Scientist: The target is an Actinomycetes protein of the diphosphomevalonate/mevalonate 3,5-bisphosphate decarboxylase family, possibly a single domain of it. The site is a mostly helical surface with adjoining loops.

The target sequence is: LSRLARRGSGSATRSVFGGLVLWNAGHDDASSYAEPVACEMDLAMVVVVLSQRYKPISSTRAMRATMSSSPLFPAWVEASWRDLQVALEAVRAGDLARLGEIVEGNALGMHATMIAARPGIVYWLPQTVAALHAIHAMRDEGLPVWATIDAGPNVKVLTEGARAEEIAAALRDRLPGTTVSVRYPGGGVRIEEDS

The starting binder is this nanobody: QVQLVESGGGVVQPGRSLRLSCAASGSLSNIVKIGWYRQAPGKQRELVASISILLDTTNYADSVKGRFTISRDNSKNTMYLQMNSLKPEDTAVYYCYAVKLISTGDHPFVRAEYWGQGTQVTVSS

Here is the predicted structure of the unmutated complex.
């Protein structure tokens, strides 16, 4: 049950598009807007920091430009409704591979819509692409890793909680010069209240 | 930031019609989907009809297709649900609903859902 219902009629309930935020722990901006989702999976995020300062355009301006000019944007928004349903089903079934594939596909789709904006919006650095190649190679080797990318050049890797430190070590080996840290689902859930 | 107010509910006999209205106010930029859900006693809330603003398409639940029509009047910021040939099975609380896209620091497309308070529709002989 959403805690938003107790705050009265007309209140907003928010879900995150783009990267499909499924954590309810409040570790980033989006989790303060997301409805809680029960999850018994042992998950972790391995964060690959490629730049703390590189952000060529704010999220707000990227949204506006993409909505007004990207020919791919309407289709991605519609696909995101389905992606959210598939992601929720994967969580209920404990199916990490299915969840990972949907999360990665949706996040890359988001960036595809921004790249197709007029003019194109590219948040990625060359190292962002290198990280994606590393993640794909690791998955081809049988590691349970899937990428997601927010509005910026850094890459987050969804993986099993029990293997997260192994995955982080592998990422450090493949991506020298990057900062790699592990984040686990935390405590409370934050939900934004609109008047 | 978006307020939705339903009107037009009531008690009607089977076979009759009702028209629900949903007036929207507040910050209405970047709304991408609007529609109606309903919840009958003891049942889960279900989609009735929606309009995708981005694709300019409509979607209807199978149970209402051919009987209900969703429409909008942008000059009045109002959405309508015309409900014809009403059946007892249509008895429910009807909610209007809208989805707005907003951005945050790290996420350019966050879905914000807004709901009205609901209006009761009762179809009984």
């Amino acid at each position: 049950l959403s805690r938003l219902a107790r705050r009265g009629s007309g209140s907003a309930t928010r879900s995150v598009f783009g990267g499909l935020v499924l954590w309810n722990a409040g570790h980033d901006d989006a989790s303060s807007y997301a409805e809680p989702v029960a999850c018994e999976m042992d998950l972790a995020m391995v964060v690959v920091v490629l730049s703390q300062r590189y952000k060529p355009i704010s999220s707000t301006r990227a949204m506006r430009a993409t909505m007004s000019s990207s020919p791919l944007f309407p289709a991605w928004v519609e696909a995101s409704w389905r992606d959210l349903q598939v992601a929720l089903e994967a969580v209920r079934a404990g199916d990490l591979a299915r969840l990972g594939e949907i999360v990665e596909g949706n996040a890359l789709g988001m960036h595809a819509t921004m790249i197709a904006a007029r003019p194109g919006i590219v948040y990625w650095l060359p190292q962002t692409v290198a990280a994606l190649h590393a993640i794909h190679a690791m998955r081809d080797e049988g590691l349970p890793v899937w990428a997601t990318i927010d509005a910026g050049p850094n890459v987050k890797v969804l993986t099993e909680g029990a293997r997260a430190e192994e995955i982080a070590a592998a990422l450090r080996d493949r991506l020298p010069g990057t900062t790699v840290s592990v984040r686990y689902p935390g405590g409370g859930v934050r939900i934004e209240e609109d008047s | 930031q978006v307020q939705l107010v339903e009107s037009g509910g009531g008690v009607v006999q089977p076979g009759r019609s009702l028209r629900l209205s949903c007036a929207a106010s507040g910050s209405l930029s970047n709304i991408v989907k609007i529609g109606w859900y309903r919840q009958a006693p003891g049942k889960q809330r279900e989609l009735v009809a929606s309009i995708s603003i981005l694709l300019d398409t409509t979607n209807y639940a199978d149970s209402v297709k051919g009987r209900f029509t969703i429409s909008r009047d942008n000059s009045k910021n109002t959405m309508y649900l015309q409900m014809n040939s009403l059946k007892p099975e249509d008895t429910a609380v009807y909610y209007c609903y809208a989805v707005k896209l907003i951005s945050t620091g790290d996420h350019p497309f966050v879905r914000a859902e807004y709901w009205g308070q609901g209006t009761q529709v009762t179809v009984s002989s």

Colleague: All structures and binding effects here are computational predictions, with no experimental measurements behind them. Numbering runs sequentially along each chain, rather than by an antibody scheme. Each mutant of the binder is compared with the parent, the best design so far.

Scientist: What does P108H/R111Q, in CDR3, do?

Colleague: It is predicted to be strongly deleterious. In the parent, P108 rests against target S59, M110 and A151, while R111 contacts target S15, F17 and W81, with a backbone hydrogen bond to S15. The mutant cannot be placed reliably, and neither mutation can be blamed individually.

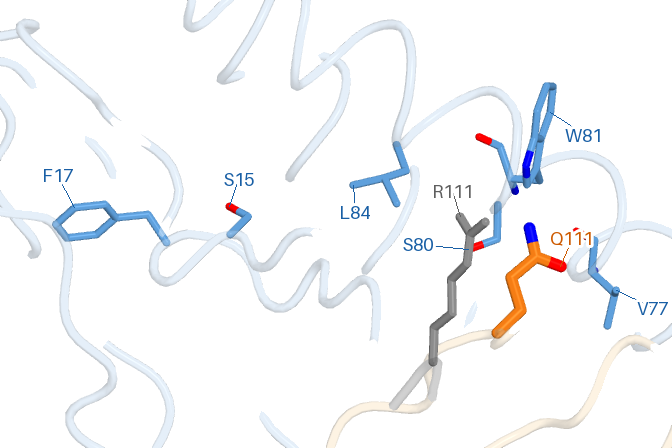
R111Q is shown near target S15, F17 and W81, with the old side chain gray, the new one orange and target residues blue. In every panel, a dashed line is a polar contact in that particular model; the text follows the consensus of the predictions, so the two can differ.

Scientist: And P108R alone?

Colleague: The calculation strongly disfavors it. No dependable binding arrangement emerges. Proline is compact and restricts the backbone, so a long, charged arginine may both crowd the space beside target M110 and A151 and loosen the loop.

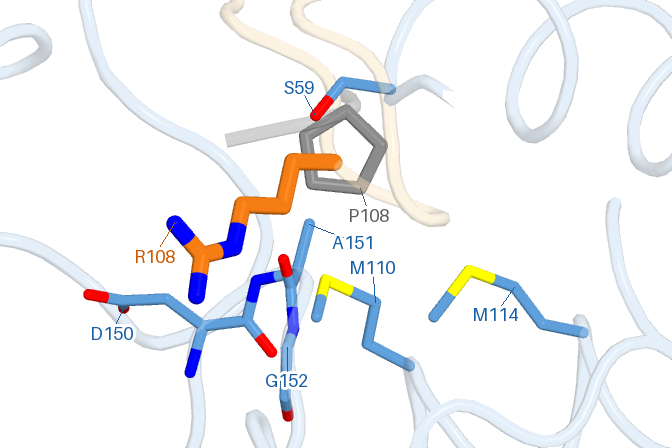
P108R is overlaid on the parent's pose, beside target S59, M110 and A151.

Scientist: How does E113D, further along CDR3, fare?

Colleague: It is predicted to be neutral, so the parent stays. E113 lies against target T13, joined by a backbone hydrogen bond, whereas the shorter aspartate holds no lasting contact. Binder S103 also loses its bond to the target T60 backbone. Apparently these contacts are dispensable.

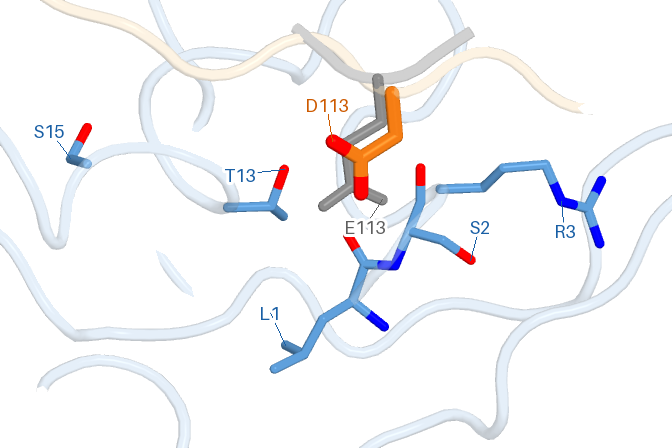
E113D is shown with target residues including T13 and S15.

Scientist: What about F109I in the same loop?

Colleague: That is strongly disfavored by the calculation. F109 sits in a largely hydrophobic pocket of target M63, T66, F73, W76, M110 and M114. The mutant has no trustworthy placement; branched isoleucine, though hydrophobic, probably cannot fill the space as a flat ring does.

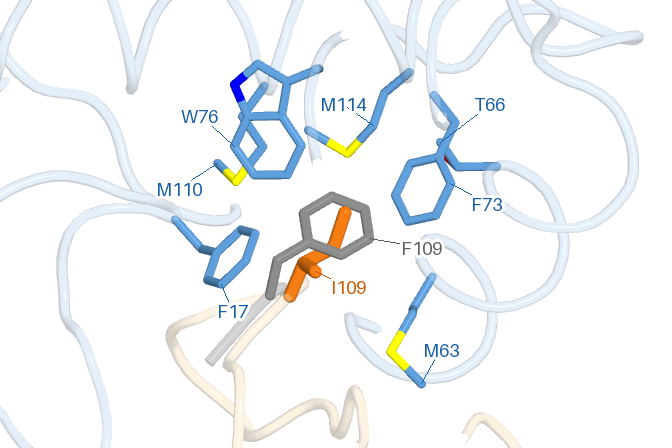
F109I is shown among target M63, F73, W76 and M110.

Scientist: What happens with G105D, also in CDR3?

Colleague: The prediction is neutral, and it isn't kept. Aspartate preserves glycine's backbone hydrogen bonds to target K55 and S59, which may explain the tolerance. Binder S103 loses its bond to the target T60 backbone, while binder D106 no longer sits near the similarly charged target D150.

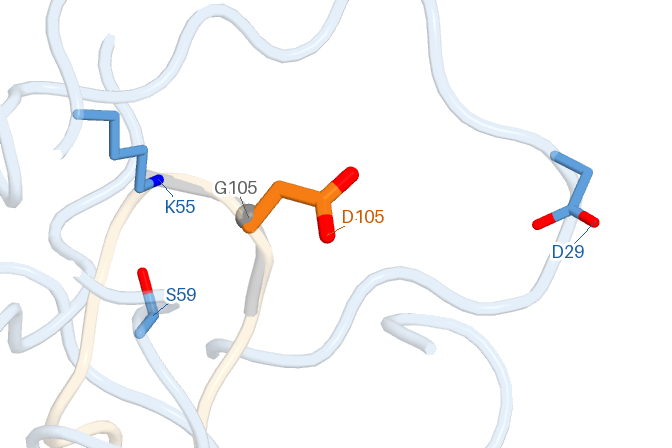
G105D is shown with target D29, K55 and S59.

Scientist: And F109Y?

Colleague: It is predicted to be strongly deleterious. The complex is too uncertain to assign new contacts. Tyrosine adds only a hydroxyl, so I infer that the pocket's methionines and aromatic rings leave it little room, or no suitable hydrogen-bond partner.

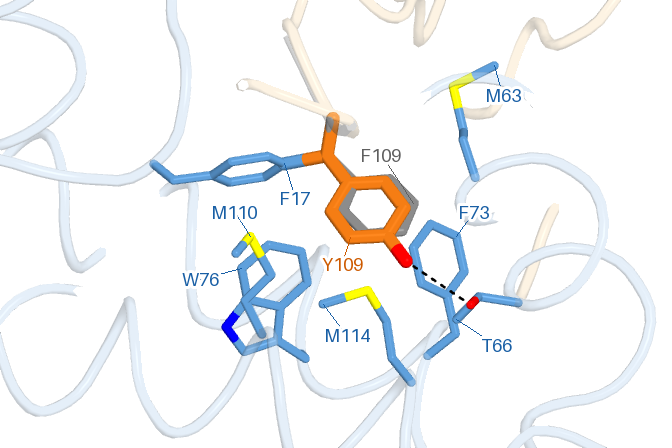
F109Y is shown among target M63, F73, W76 and M114.

Scientist: What does R111F do?

Colleague: The calculation favors it, and this mutant becomes the parent. Position 111 gives up target S15 and F17, keeps W81, and gains V77 and S80. An uncharged ring plausibly suits this helical patch better than arginine. Elsewhere, binder V32 meets target V77, binder K33 forms a salt bridge with target E78, and binder H107 reaches target F17.

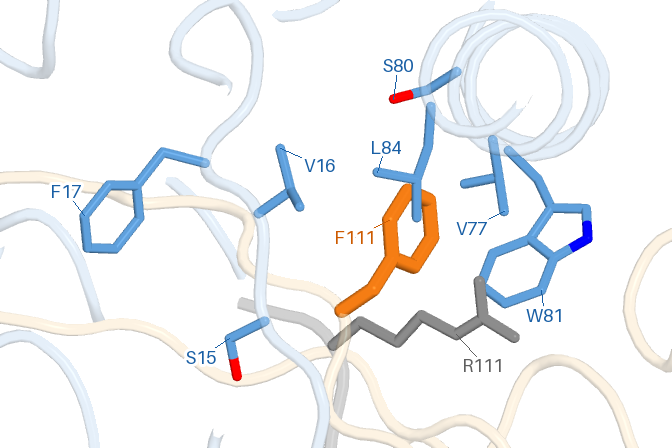
R111F is shown with target S15, F17, V77, S80 and W81.

Scientist: How about K33R/E113I, spanning CDR1 and CDR3?

Colleague: The pair is predicted to be beneficial, and both join R111F in the parent. R33 retains lysine's salt bridge to target E78 and contact with W81. E113, which by now touches target R14 and W81, becomes an isoleucine touching only W81. The binder shifts, and its S103 loses close packing with target T60. A nonpolar neighbor may suit the tryptophan, but either mutation could supply the gain.

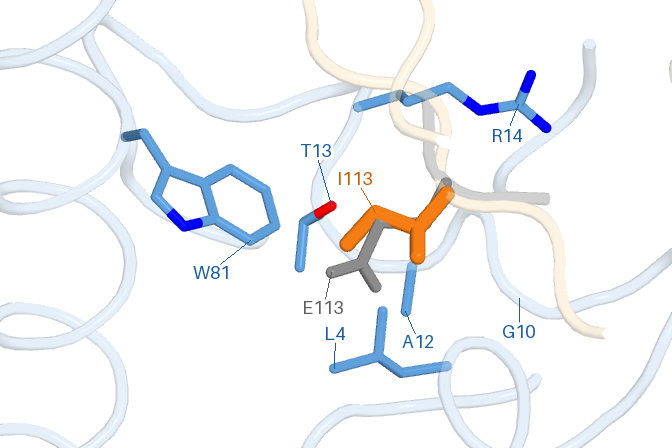
E113I is shown near target T13, R14 and W81.

Scientist: What comes of L101H/I102V in CDR3?

Colleague: It is strongly disfavored by the calculation. Position 101 still lies against target F73, and 102 still grazes target M63, so the contacts don't explain it. Polar histidine might be a poorer partner for F73, though this pair cannot establish that.

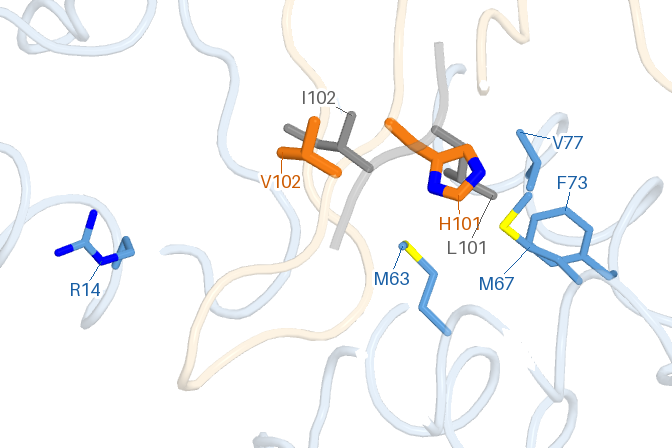
L101H/I102V is shown with target M63, M67, F73 and V77.

Scientist: And L55R/F111Y, in CDR2 and CDR3?

Colleague: This one is predicted to be deleterious. R55 keeps leucine's contacts with target P74 and E78. Y111 makes hydrogen bonds to target S80 and the backbones of W23, V77 and W81, but loses phenylalanine's packing with V77 and L84. Binder Q117 also meets target D28. Added polar contacts may not repay lost hydrophobic ones, although L55R could contribute too.

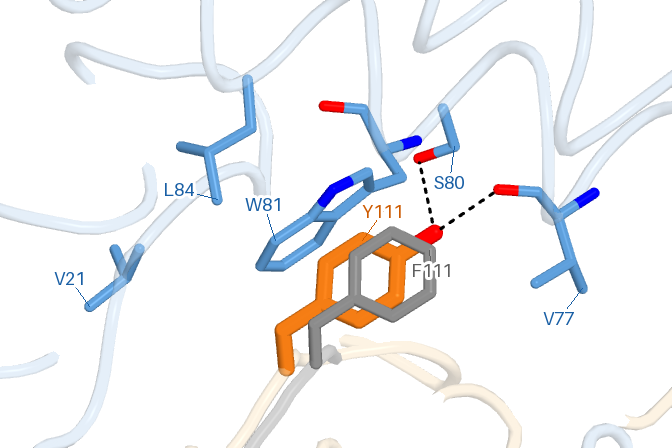
F111Y is shown beside target V77, S80, W81 and L84.

Scientist: What is the result for P108Y/Y114D, both in CDR3?

Colleague: The calculation disfavors it. Proline's contacts with target S59, M110, M114 and A151 vanish, and tyrosine finds no stable replacement. Binder position 114, previously without a regular partner, just brushes target A25 and G26. The binder shifts, gaining contacts through L101 and F109 but losing its N30 contact with target M67 and backbone bonds to target K55 and A151. That fits a need for proline, without isolating it.

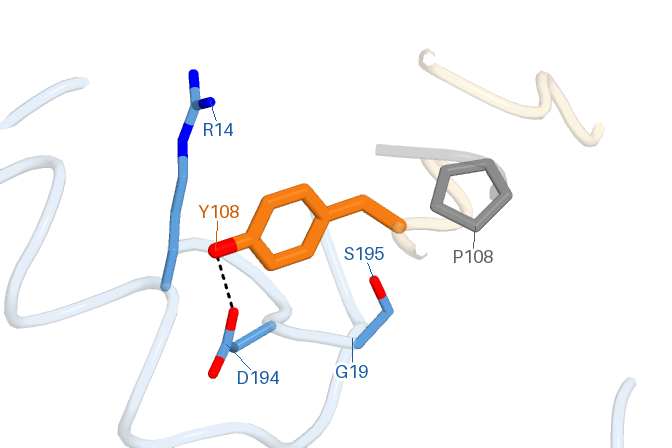
P108Y is shown near target R14, G19, D194 and S195, with the parent overlaid on the new pose.

Scientist: How does I102Y/D106F, in that loop, compare?

Colleague: It is predicted to be neutral and isn't carried forward. Position 102 trades slight contact with target M63 for W23. Position 106 exchanges its backbone bond to target A151 for one to S59, and its new ring enters the pocket that F109 fills in the parent. The binder shifts: its F109 reaches target G19 and L20, its N30, V32 and L54 lose contacts, and its R33 nears the likewise positive target R82. Gains and losses may cancel.

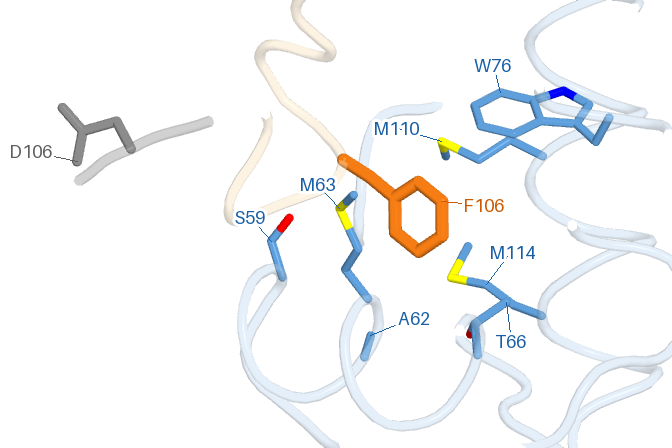
D106F is shown among target M63, T66, W76 and M110, with the parent overlaid on the new pose.

Scientist: What about I102V by itself?

Colleague: It comes out neutral in the calculation, leaving the parent unchanged. Either side chain only skims target M63. This points to L101H as the likely source of the large penalty in L101H/I102V.

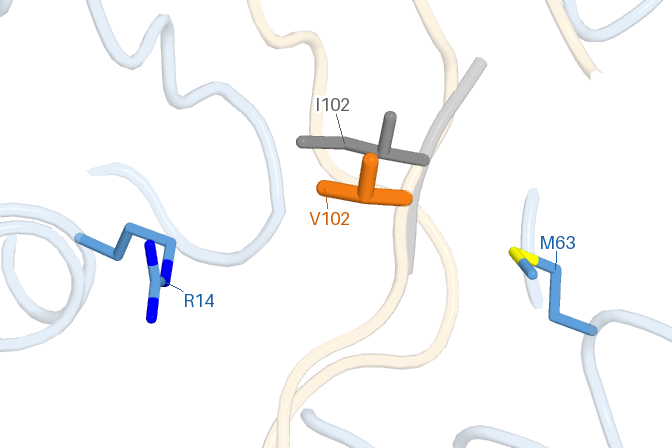
I102V is shown with target R14 and M63.

Scientist: And its neighbor, S103Y?

Colleague: That is predicted to be deleterious. Tyrosine keeps the contact with target M63 but loses serine's hydrogen bond to the T60 backbone. The binder moves, its F109 replacing its N30 against target M67, and its backbone bonds to target K55 and A151 break. The bulky ring probably displaces the loop.

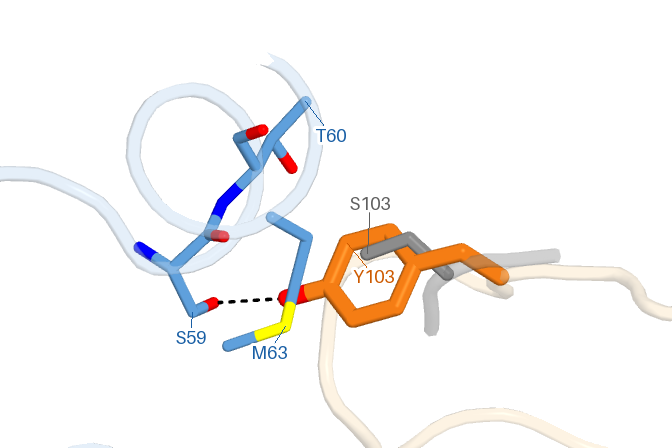
S103Y is shown beside target S59, T60 and M63.

Scientist: What does D106G/F109L do?

Colleague: It is disfavored by the calculation. G106 loses the backbone bond to target A151 and only grazes S59 and T60. L109 touches target W76 and V77, abandoning most of the pocket. As the binder shifts, its N30, L54 and S103 lose contacts, and its R33 approaches target R82. Losing the ring is a plausible cause, but glycine's flexibility may also matter.

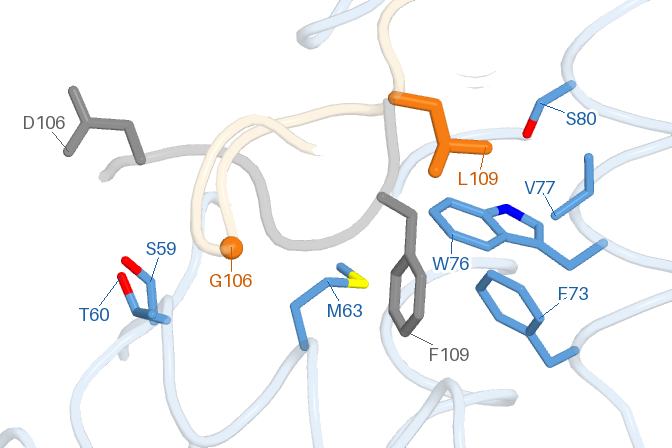
D106G/F109L is shown with target S59, T60, W76 and V77.

Scientist: How does G105D/F111R fare?

Colleague: The combination is predicted to be deleterious. D105 keeps the backbone bonds to target K55 and S59. R111 contacts target L22, S80 and W81 and hydrogen-bonds to W23, V77 and S80, but lacks phenylalanine's packing with V77 and L84. Since G105D is neutral in the starting design, the return to arginine is the likelier cause.

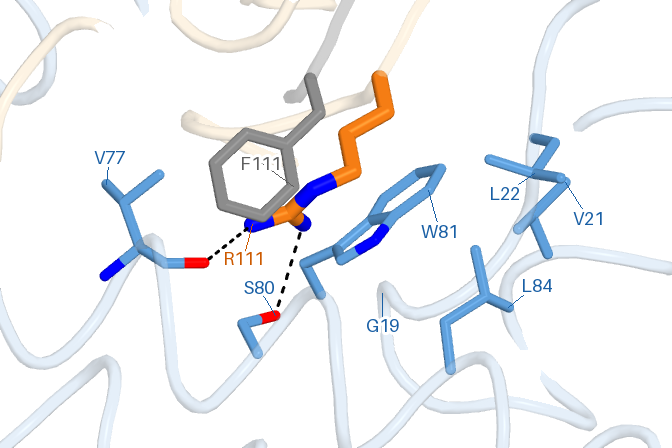
F111R is shown near target L22, V77, S80, W81 and L84.

Scientist: Which design is best overall?

Colleague: The one carrying K33R/R111F/E113I. The calculation strongly favors it over the start, with moderate confidence in the modelled interface.

Its sequence is: QVQLVESGGGVVQPGRSLRLSCAASGSLSNIVRIGWYRQAPGKQRELVASISILLDTTNYADSVKGRFTISRDNSKNTMYLQMNSLKPEDTAVYYCYAVKLISTGDHPFVFAIYWGQGTQVTVSS

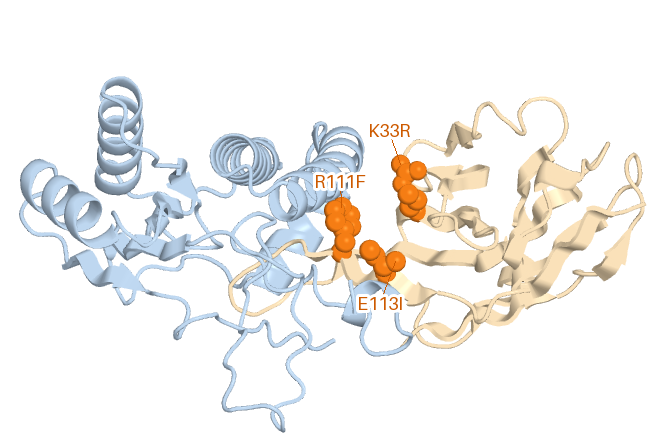
The whole final complex is shown with the target pale blue, the binder pale orange and the K33R/R111F/E113I side chains as orange spheres.

Scientist: So what does this target want from a binder?

Colleague: The predictions favor a CDR3 that presents phenylalanine to two hydrophobic areas: F109 in the pocket around target M63, F73, W76 and M110, and F111 against target V77, W81 and L84. They favor compact P108 and small, hydrogen-bonding S103, which probably position the loop's backbone for bonds to target K55, S59 and A151, and apparently nonpolar L101 beside target F73. Binder R33 and I113 are favored as a pair, both touching target W81, with R33 bridging to target E78.

Binder positions 102 and 105 tolerate valine and aspartate, respectively. The predictions argue against bulky residues at 103 or 108, an aliphatic side chain or added hydroxyl at 109, and probably polar replacements at 101 or 111, even where those at 111 add hydrogen bonds.